Varying a nanobody against a YfbU family protein

The starting design is a 119-residue nanobody that sits across helices and loops of its target, a YfbU family protein from Bacillota. All structures and outcomes here are computed predictions, unverified by measurement.

Target sequence: MELTRVERIILANQYRILEALYPEDAESYANNRKALEEGFELHYSELFGSLSENELNSEECREVIEILNLYRALTFSYEELEDKSDLDEYAVMFRGFDLNDEYEGKRVIYARYFINDLDRFEELKYGKSYAECNSHSEMMPKYRRMLDKWQKLGKSFELTKDQIISIVK

Starting nanobody: QVQLQESGGGLVQPGGSLRLSCAASGFTFSDSFMYWVRQAPEKGLEWVSTINFTGSVKYYKDSVKGRFTVSRDNAKNTLYLQMNSLKPEDAAQYYCATANLGYPLNYYRGQGTQVTVSS

Predicted complex (target, then binder):
Amino acid sequence: MELTRVERIILANQYRILEALYPEDAESYANNRKALEEGFELHYSELFGSLSENELNSEECREVIEILNLYRALTFSYEELEDKSDLDEYAVMFRGFDLNDEYEGKRVIYARYFINDLDRFEELKYGKSYAECNSHSEMMPKYRRMLDKWQKLGKSFELTKDQIISIVK
Amino acid sequence: QVQLQESGGGLVQPGGSLRLSCAASGFTFSDSFMYWVRQAPEKGLEWVSTINFTGSVKYYKDSVKGRFTVSRDNAKNTLYLQMNSLKPEDAAQYYCATANLGYPLNYYRGQGTQVTVSS
């Protein structure tokens, strides 16, 4: 792994701060700082052990947020219906993504972050203190078909019963 | 840009009531979901309530459900929180918030208004 001189000095300064804040771990932080200051490149990759190697890119993040917005639209529209016959409450519930799938697993983590840590879309917790967002089955193909239908309806947050049925079918 | 100004906080006894107001400007209020969030000393921000564009659909944290009522007046660009049957655990700095613009990591919020509940 390569680091620029700017990155090395920034990281070295951060480790110096950590040495001061956490004296019980100061020796470890000082070892990391010295490797950056002296330029011991072999050890740079060890410094990122707490970072996930894979990122969810901006388009993928936006897609997850749009799925959450879709389910907000479905949930709020369903609650406004006077006649809920032929439409199951569970059909409008956000189930999450498949945590065991390599492709969908990161989306579970992102949805949990946005709902639980950022306190967004609290209606998607359905009364629980924590949204697991784990559907235990592949969901992305279904969500993309639903998003396409919702987009053709102008991404409305005021959907009729027939529009809800059309999206979730 | 987004400007939110909360008011109506104060000191009240347990079981009392307060009505919070929030004046909004710098964005299209009627196109925004609005939120009440609160922060007790040395605690993180805690979501309290959500209200949709028209005010027809409202969600509440379980601990305040039945006691708090969120409402909005889109003609006046104003958000309200009626707080009844106040408890000591409701004491916090209360913020009016929005988060629809660009999906920010942090709420757009005002300076807040303090609610204190003590005998």

Numbering runs sequentially along each chain and follows no antibody scheme. The binder's CDR1 and CDR2 loops cover the target's helical residues Arg72, Phe76, Glu79 and Glu80 and reach its loop residue Phe157. CDR3 meets target Ile65, Asn69 and the loop around Arg120, while framework Trp47 rests against target Asp119 and Glu122. Each mutant is made from the best design so far, the incumbent, and compared with it.

L105E, in CDR3, is a probable impairment. The binder's Leu105 lies against target Tyr113 and makes a backbone hydrogen bond to target Arg120. With glutamate, the binder cannot be placed reliably, which suggests that a charge is a poor substitute for this nonpolar contact. Leucine stays.

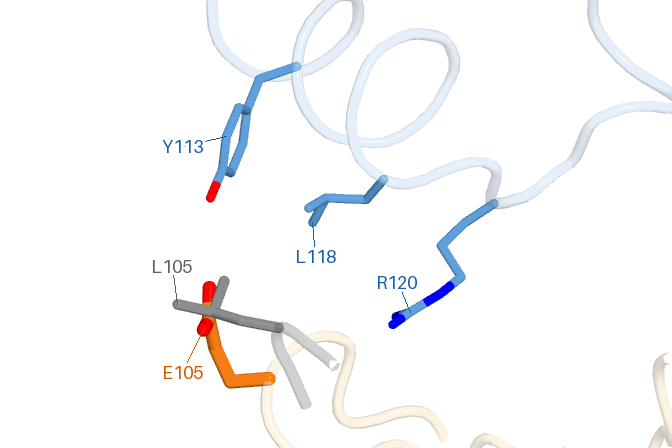
L105E, laid onto the earlier design's pose, with the old side chain gray, the new one orange, and target Tyr113, Leu118 and Arg120 blue. In every panel, a dashed line is a polar contact in that particular model; only those that persist from model to model count as bonds in the text.

With D31K applied in CDR1, predicted binding is enhanced. Neither aspartate nor lysine keeps a consistent contact with the target, so contacts do not explain the gain. Removing a negative charge may help near a site with several acidic residues. This mutant becomes the incumbent.

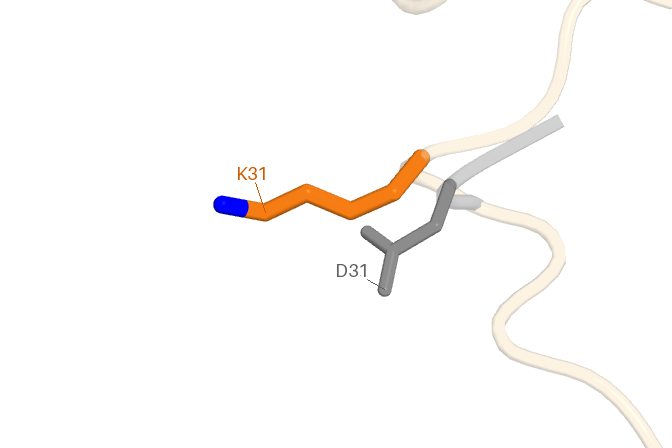
D31K, with no target residue close enough to be drawn.

The CDR2 mutant F53Y is predicted to reduce affinity. The binder's Phe53 leans on target Phe157. Tyrosine keeps that contact and reaches target Glu158, while binder Leu105 gains target Phe114. The added contacts bring no benefit, perhaps because the hydroxyl gives up water without finding a hydrogen-bond partner. Phenylalanine is retained.

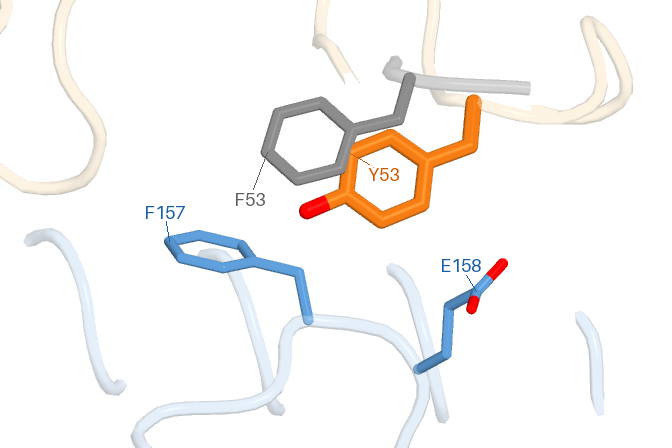
F53Y beside target Phe157 and Glu158.

With Y59K in CDR2, the binder likely ranks far below the incumbent. Its Tyr59 spans target Phe76, Glu79 and Glu123 and hydrogen-bonds to Glu79. Lysine might seem suited to those acids, yet it yields no dependable binding arrangement. The broad aromatic ring probably matters more than a complementary charge, and the edit is dropped.

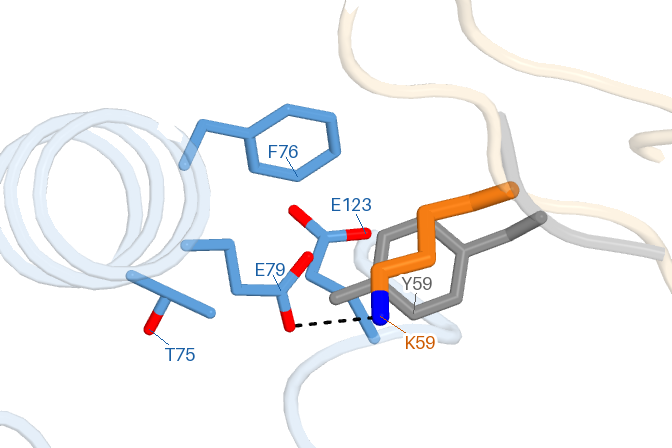
Y59K among target Thr75, Phe76, Glu79 and Glu123.

Y107R, in CDR3, is predicted to weaken binding greatly. The binder's Tyr107 lies along target Arg120 and hydrogen-bonds to the backbone of target Asp119. Arginine leaves the binder's placement uncertain, plausibly because it sets one positive charge against another. The incumbent stands.

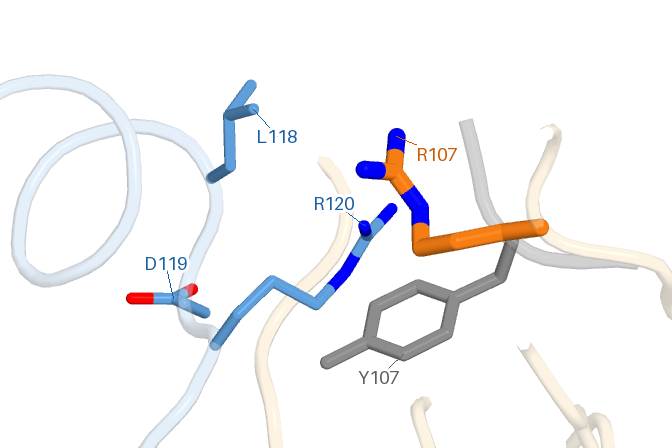
Y107R, laid onto the earlier design's pose, with target Leu118, Asp119 and Arg120.

G102D, also in CDR3, is a probable improvement. The glycine has no lasting target contact, and aspartate only grazes target Ile65. Elsewhere, binder Ser56 settles against target Glu80 and binder Pro104 against target Ile65. Replacing a flexible glycine may steady the loop, so the benefit could be indirect. The incumbent is now D31K/G102D.

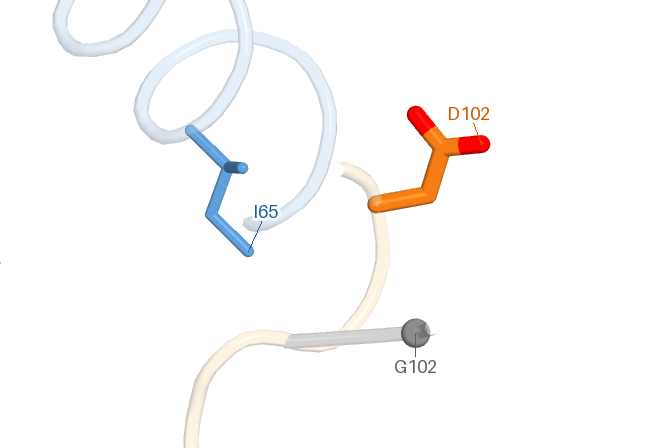
G102D near target Ile65.

With Y107H applied, binding is presumably much reduced. The tyrosine's contacts with target Asp119 and Arg120 give way to a complex that cannot be modelled with confidence. Histidine is aromatic but smaller and more polar, so a ring alone seems insufficient here. The edit is set aside.

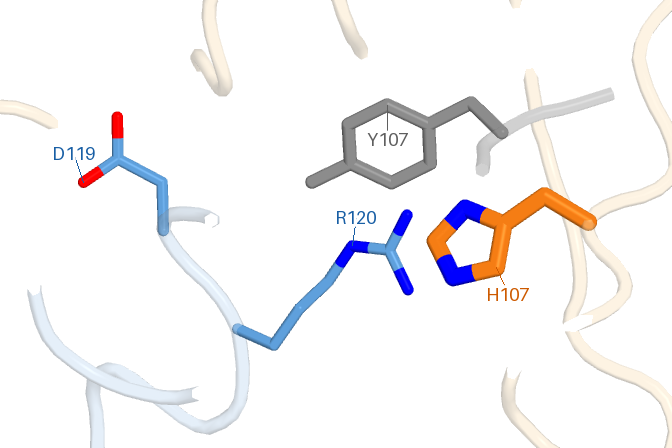
Y107H beside target Asp119 and Arg120.

The CDR2 mutant S56W is classed as affinity-neutral by prediction. The binder's serine both touches target Glu80 and hydrogen-bonds to it, whereas tryptophan only lies against it. There appears to be room for bulk, and the hydrogen bond seems dispensable. The incumbent keeps serine.

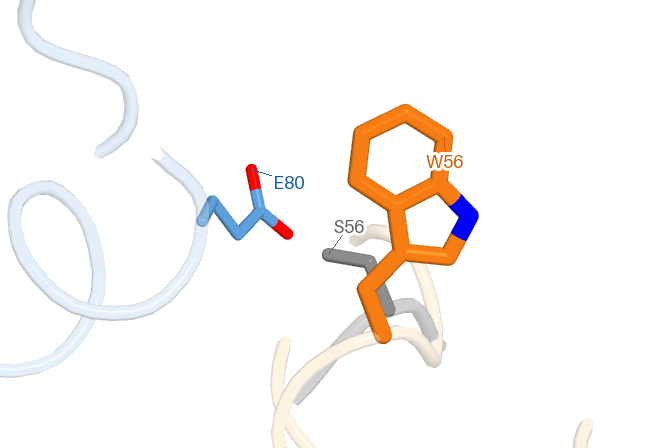
S56W next to target Glu80.

With P104E in CDR3, the binder likely ranks alongside the incumbent. Proline rests against target Ile65 and Phe114. Glutamate instead meets target Phe121 and forms salt bridges with target Arg72 and Arg120, preserving the backbone hydrogen bond to Arg120. Binder Lys31 also pairs with target Glu158, and binder Tyr103 reaches target Arg62.

Against this, binder Leu101 loses target Phe157, binder Leu105 loses target Tyr113, and binder Tyr107 loses its bond to target Asp119. Binder Asp62 also nears the like-charged target Glu122. Gains and losses plausibly cancel, and proline stays.

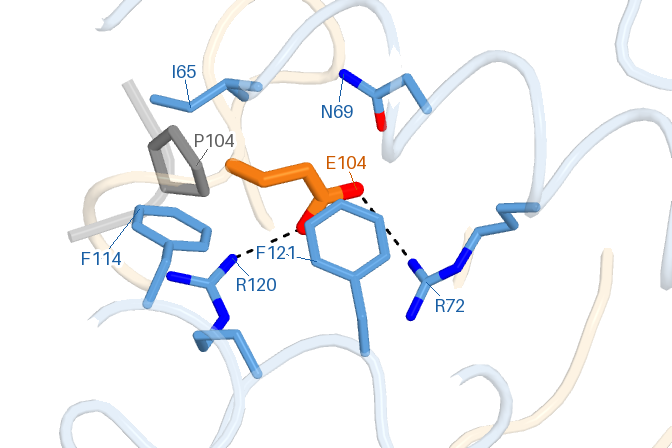
P104E among target Ile65, Asn69, Arg72, Phe114, Arg120 and Phe121.

Y107L is expected to leave binding about as it is. Leucine gives up the hydrogen bond to target Asp119 but still lies against target Arg120. Taken with the arginine and histidine mutants, this suggests that the position mainly needs an uncharged, hydrophobic surface. Tyrosine is carried forward.

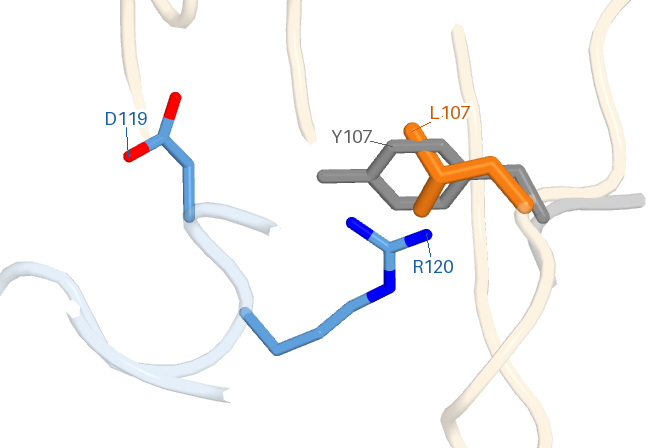
Y107L beside target Asp119 and Arg120.

N52V, in CDR2, is a probable impairment, and a large one. Both side chains contact target Phe76, but with valine, binder Trp47 and Tyr107 lose their contacts with target Asp119, and binder Ser56 no longer nestles against target Glu80. The local contact does not explain the drop, though branched valine may distort CDR2 and shift the binder. Asparagine remains.

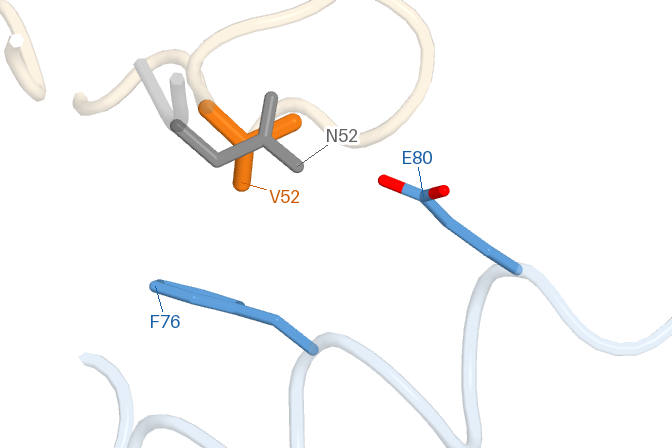
N52V near target Phe76 and Glu80.

With F33E applied in CDR1, predicted binding falls sharply. The binder's Phe33 sits among target Arg72, Phe76 and Phe157. Glutamate could in principle pair with the arginine, but no trustworthy complex emerges, probably because a charge cannot replace a ring between aromatic neighbors. The edit is discarded.

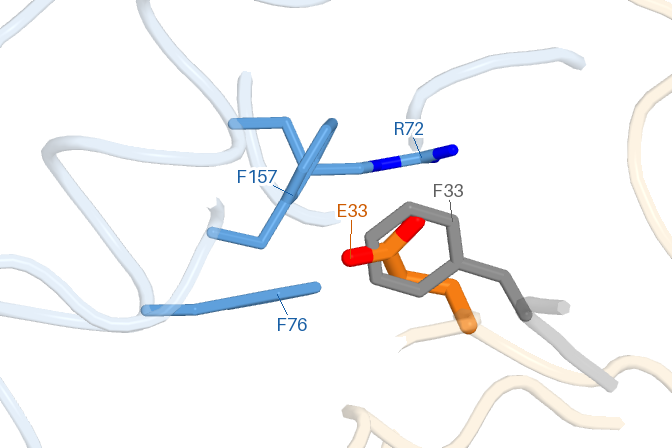
F33E among target Arg72, Phe76 and Phe157.

The mutant K31Y is predicted to be affinity-neutral. The incumbent's lysine only brushes target Glu158, and tyrosine is similarly peripheral to target Lys155 and Phe157. Since a neutral residue does about as well, the earlier gain may owe more to losing aspartate than to adding positive charge. Lysine is kept.

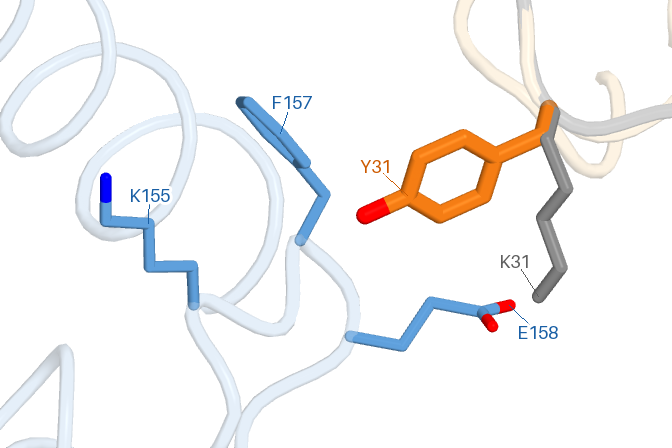
K31Y near target Lys155, Phe157 and Glu158.

With N106P in CDR3, the binder likely ranks above the incumbent. Either residue only skims target Arg120, but other contacts change. Binder Lys31 gains a salt bridge to target Glu158, binder Asp102 a backbone hydrogen bond to target Asn69, and binder Tyr103 contact with target Ile65. The binder's Trp47, Pro104 and Leu105 lose their packing against target Asp119, Ile65 and Tyr113, respectively. Proline restricts the backbone and may hold CDR3 in a favorable shape. The edit joins the incumbent.

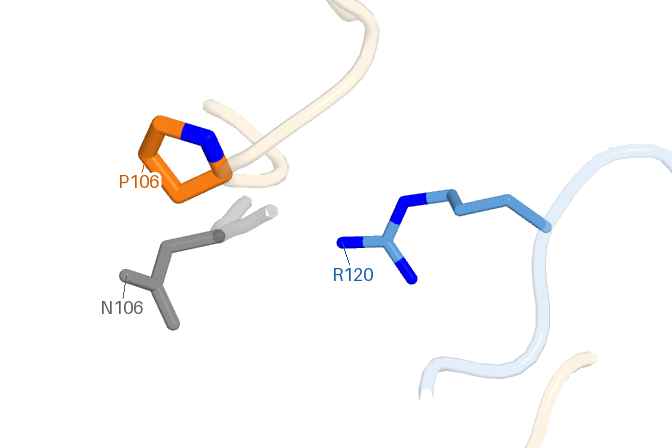
N106P near target Arg120.

S56G is expected to leave binding essentially unchanged. Glycine loses serine's hydrogen bond and scarcely reaches target Glu80, while binder Thr54 comes to rest against that residue. As with tryptophan, the position appears tolerant. Serine stays.

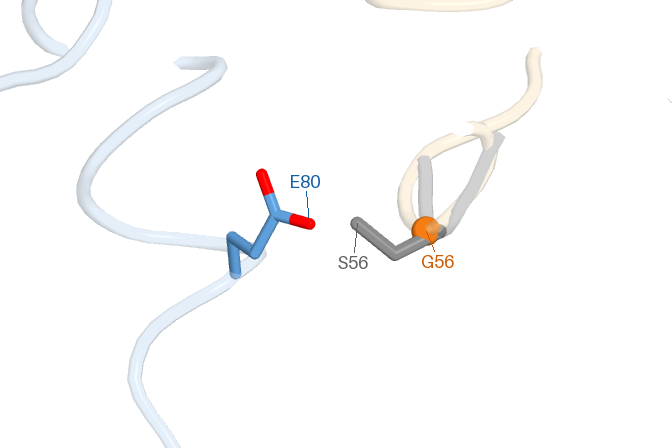
S56G next to target Glu80.

The best design overall is D31K/G102D/N106P, which has a confidently modelled interface and is predicted to rank far above the start.

Final nanobody: QVQLQESGGGLVQPGGSLRLSCAASGFTFSKSFMYWVRQAPEKGLEWVSTINFTGSVKYYKDSVKGRFTVSRDNAKNTLYLQMNSLKPEDAAQYYCATANLDYPLPYYRGQGTQVTVSS

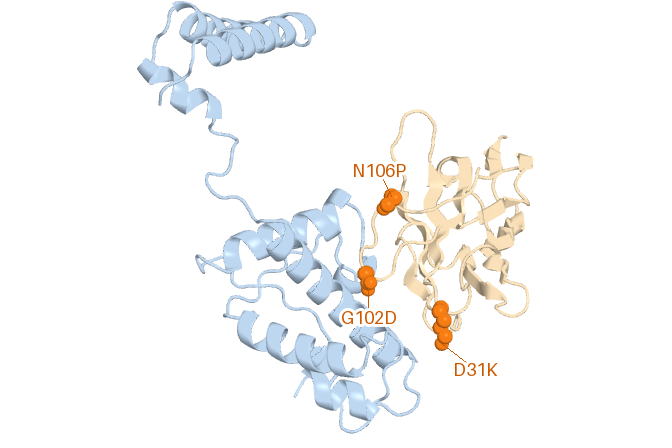
The final complex, with the target pale blue, the binder pale orange, and the side chains of D31K/G102D/N106P as orange spheres.

Against this target, the predictions favor aromatic side chains over its Phe76 and Phe157: the binder's Phe33 and Tyr59, where charged replacements are very costly, and Phe53, which fares better than tyrosine. Nearby, binder position 52 strongly prefers asparagine to valine. Around target Arg120, they favor hydrophobic binder residues, with leucine rather than glutamate at 105, and tyrosine or leucine rather than arginine or histidine at 107.

The predicted gains come from binder positions with little direct contact: a non-acidic residue at 31, and Asp102 and Pro106, which may shape CDR3. Position 56 accepts small or large residues, and 104 takes proline or glutamate. Above all, the predictions argue against trading a well-seated aromatic ring for a charge, even when the target offers an opposite charge close by.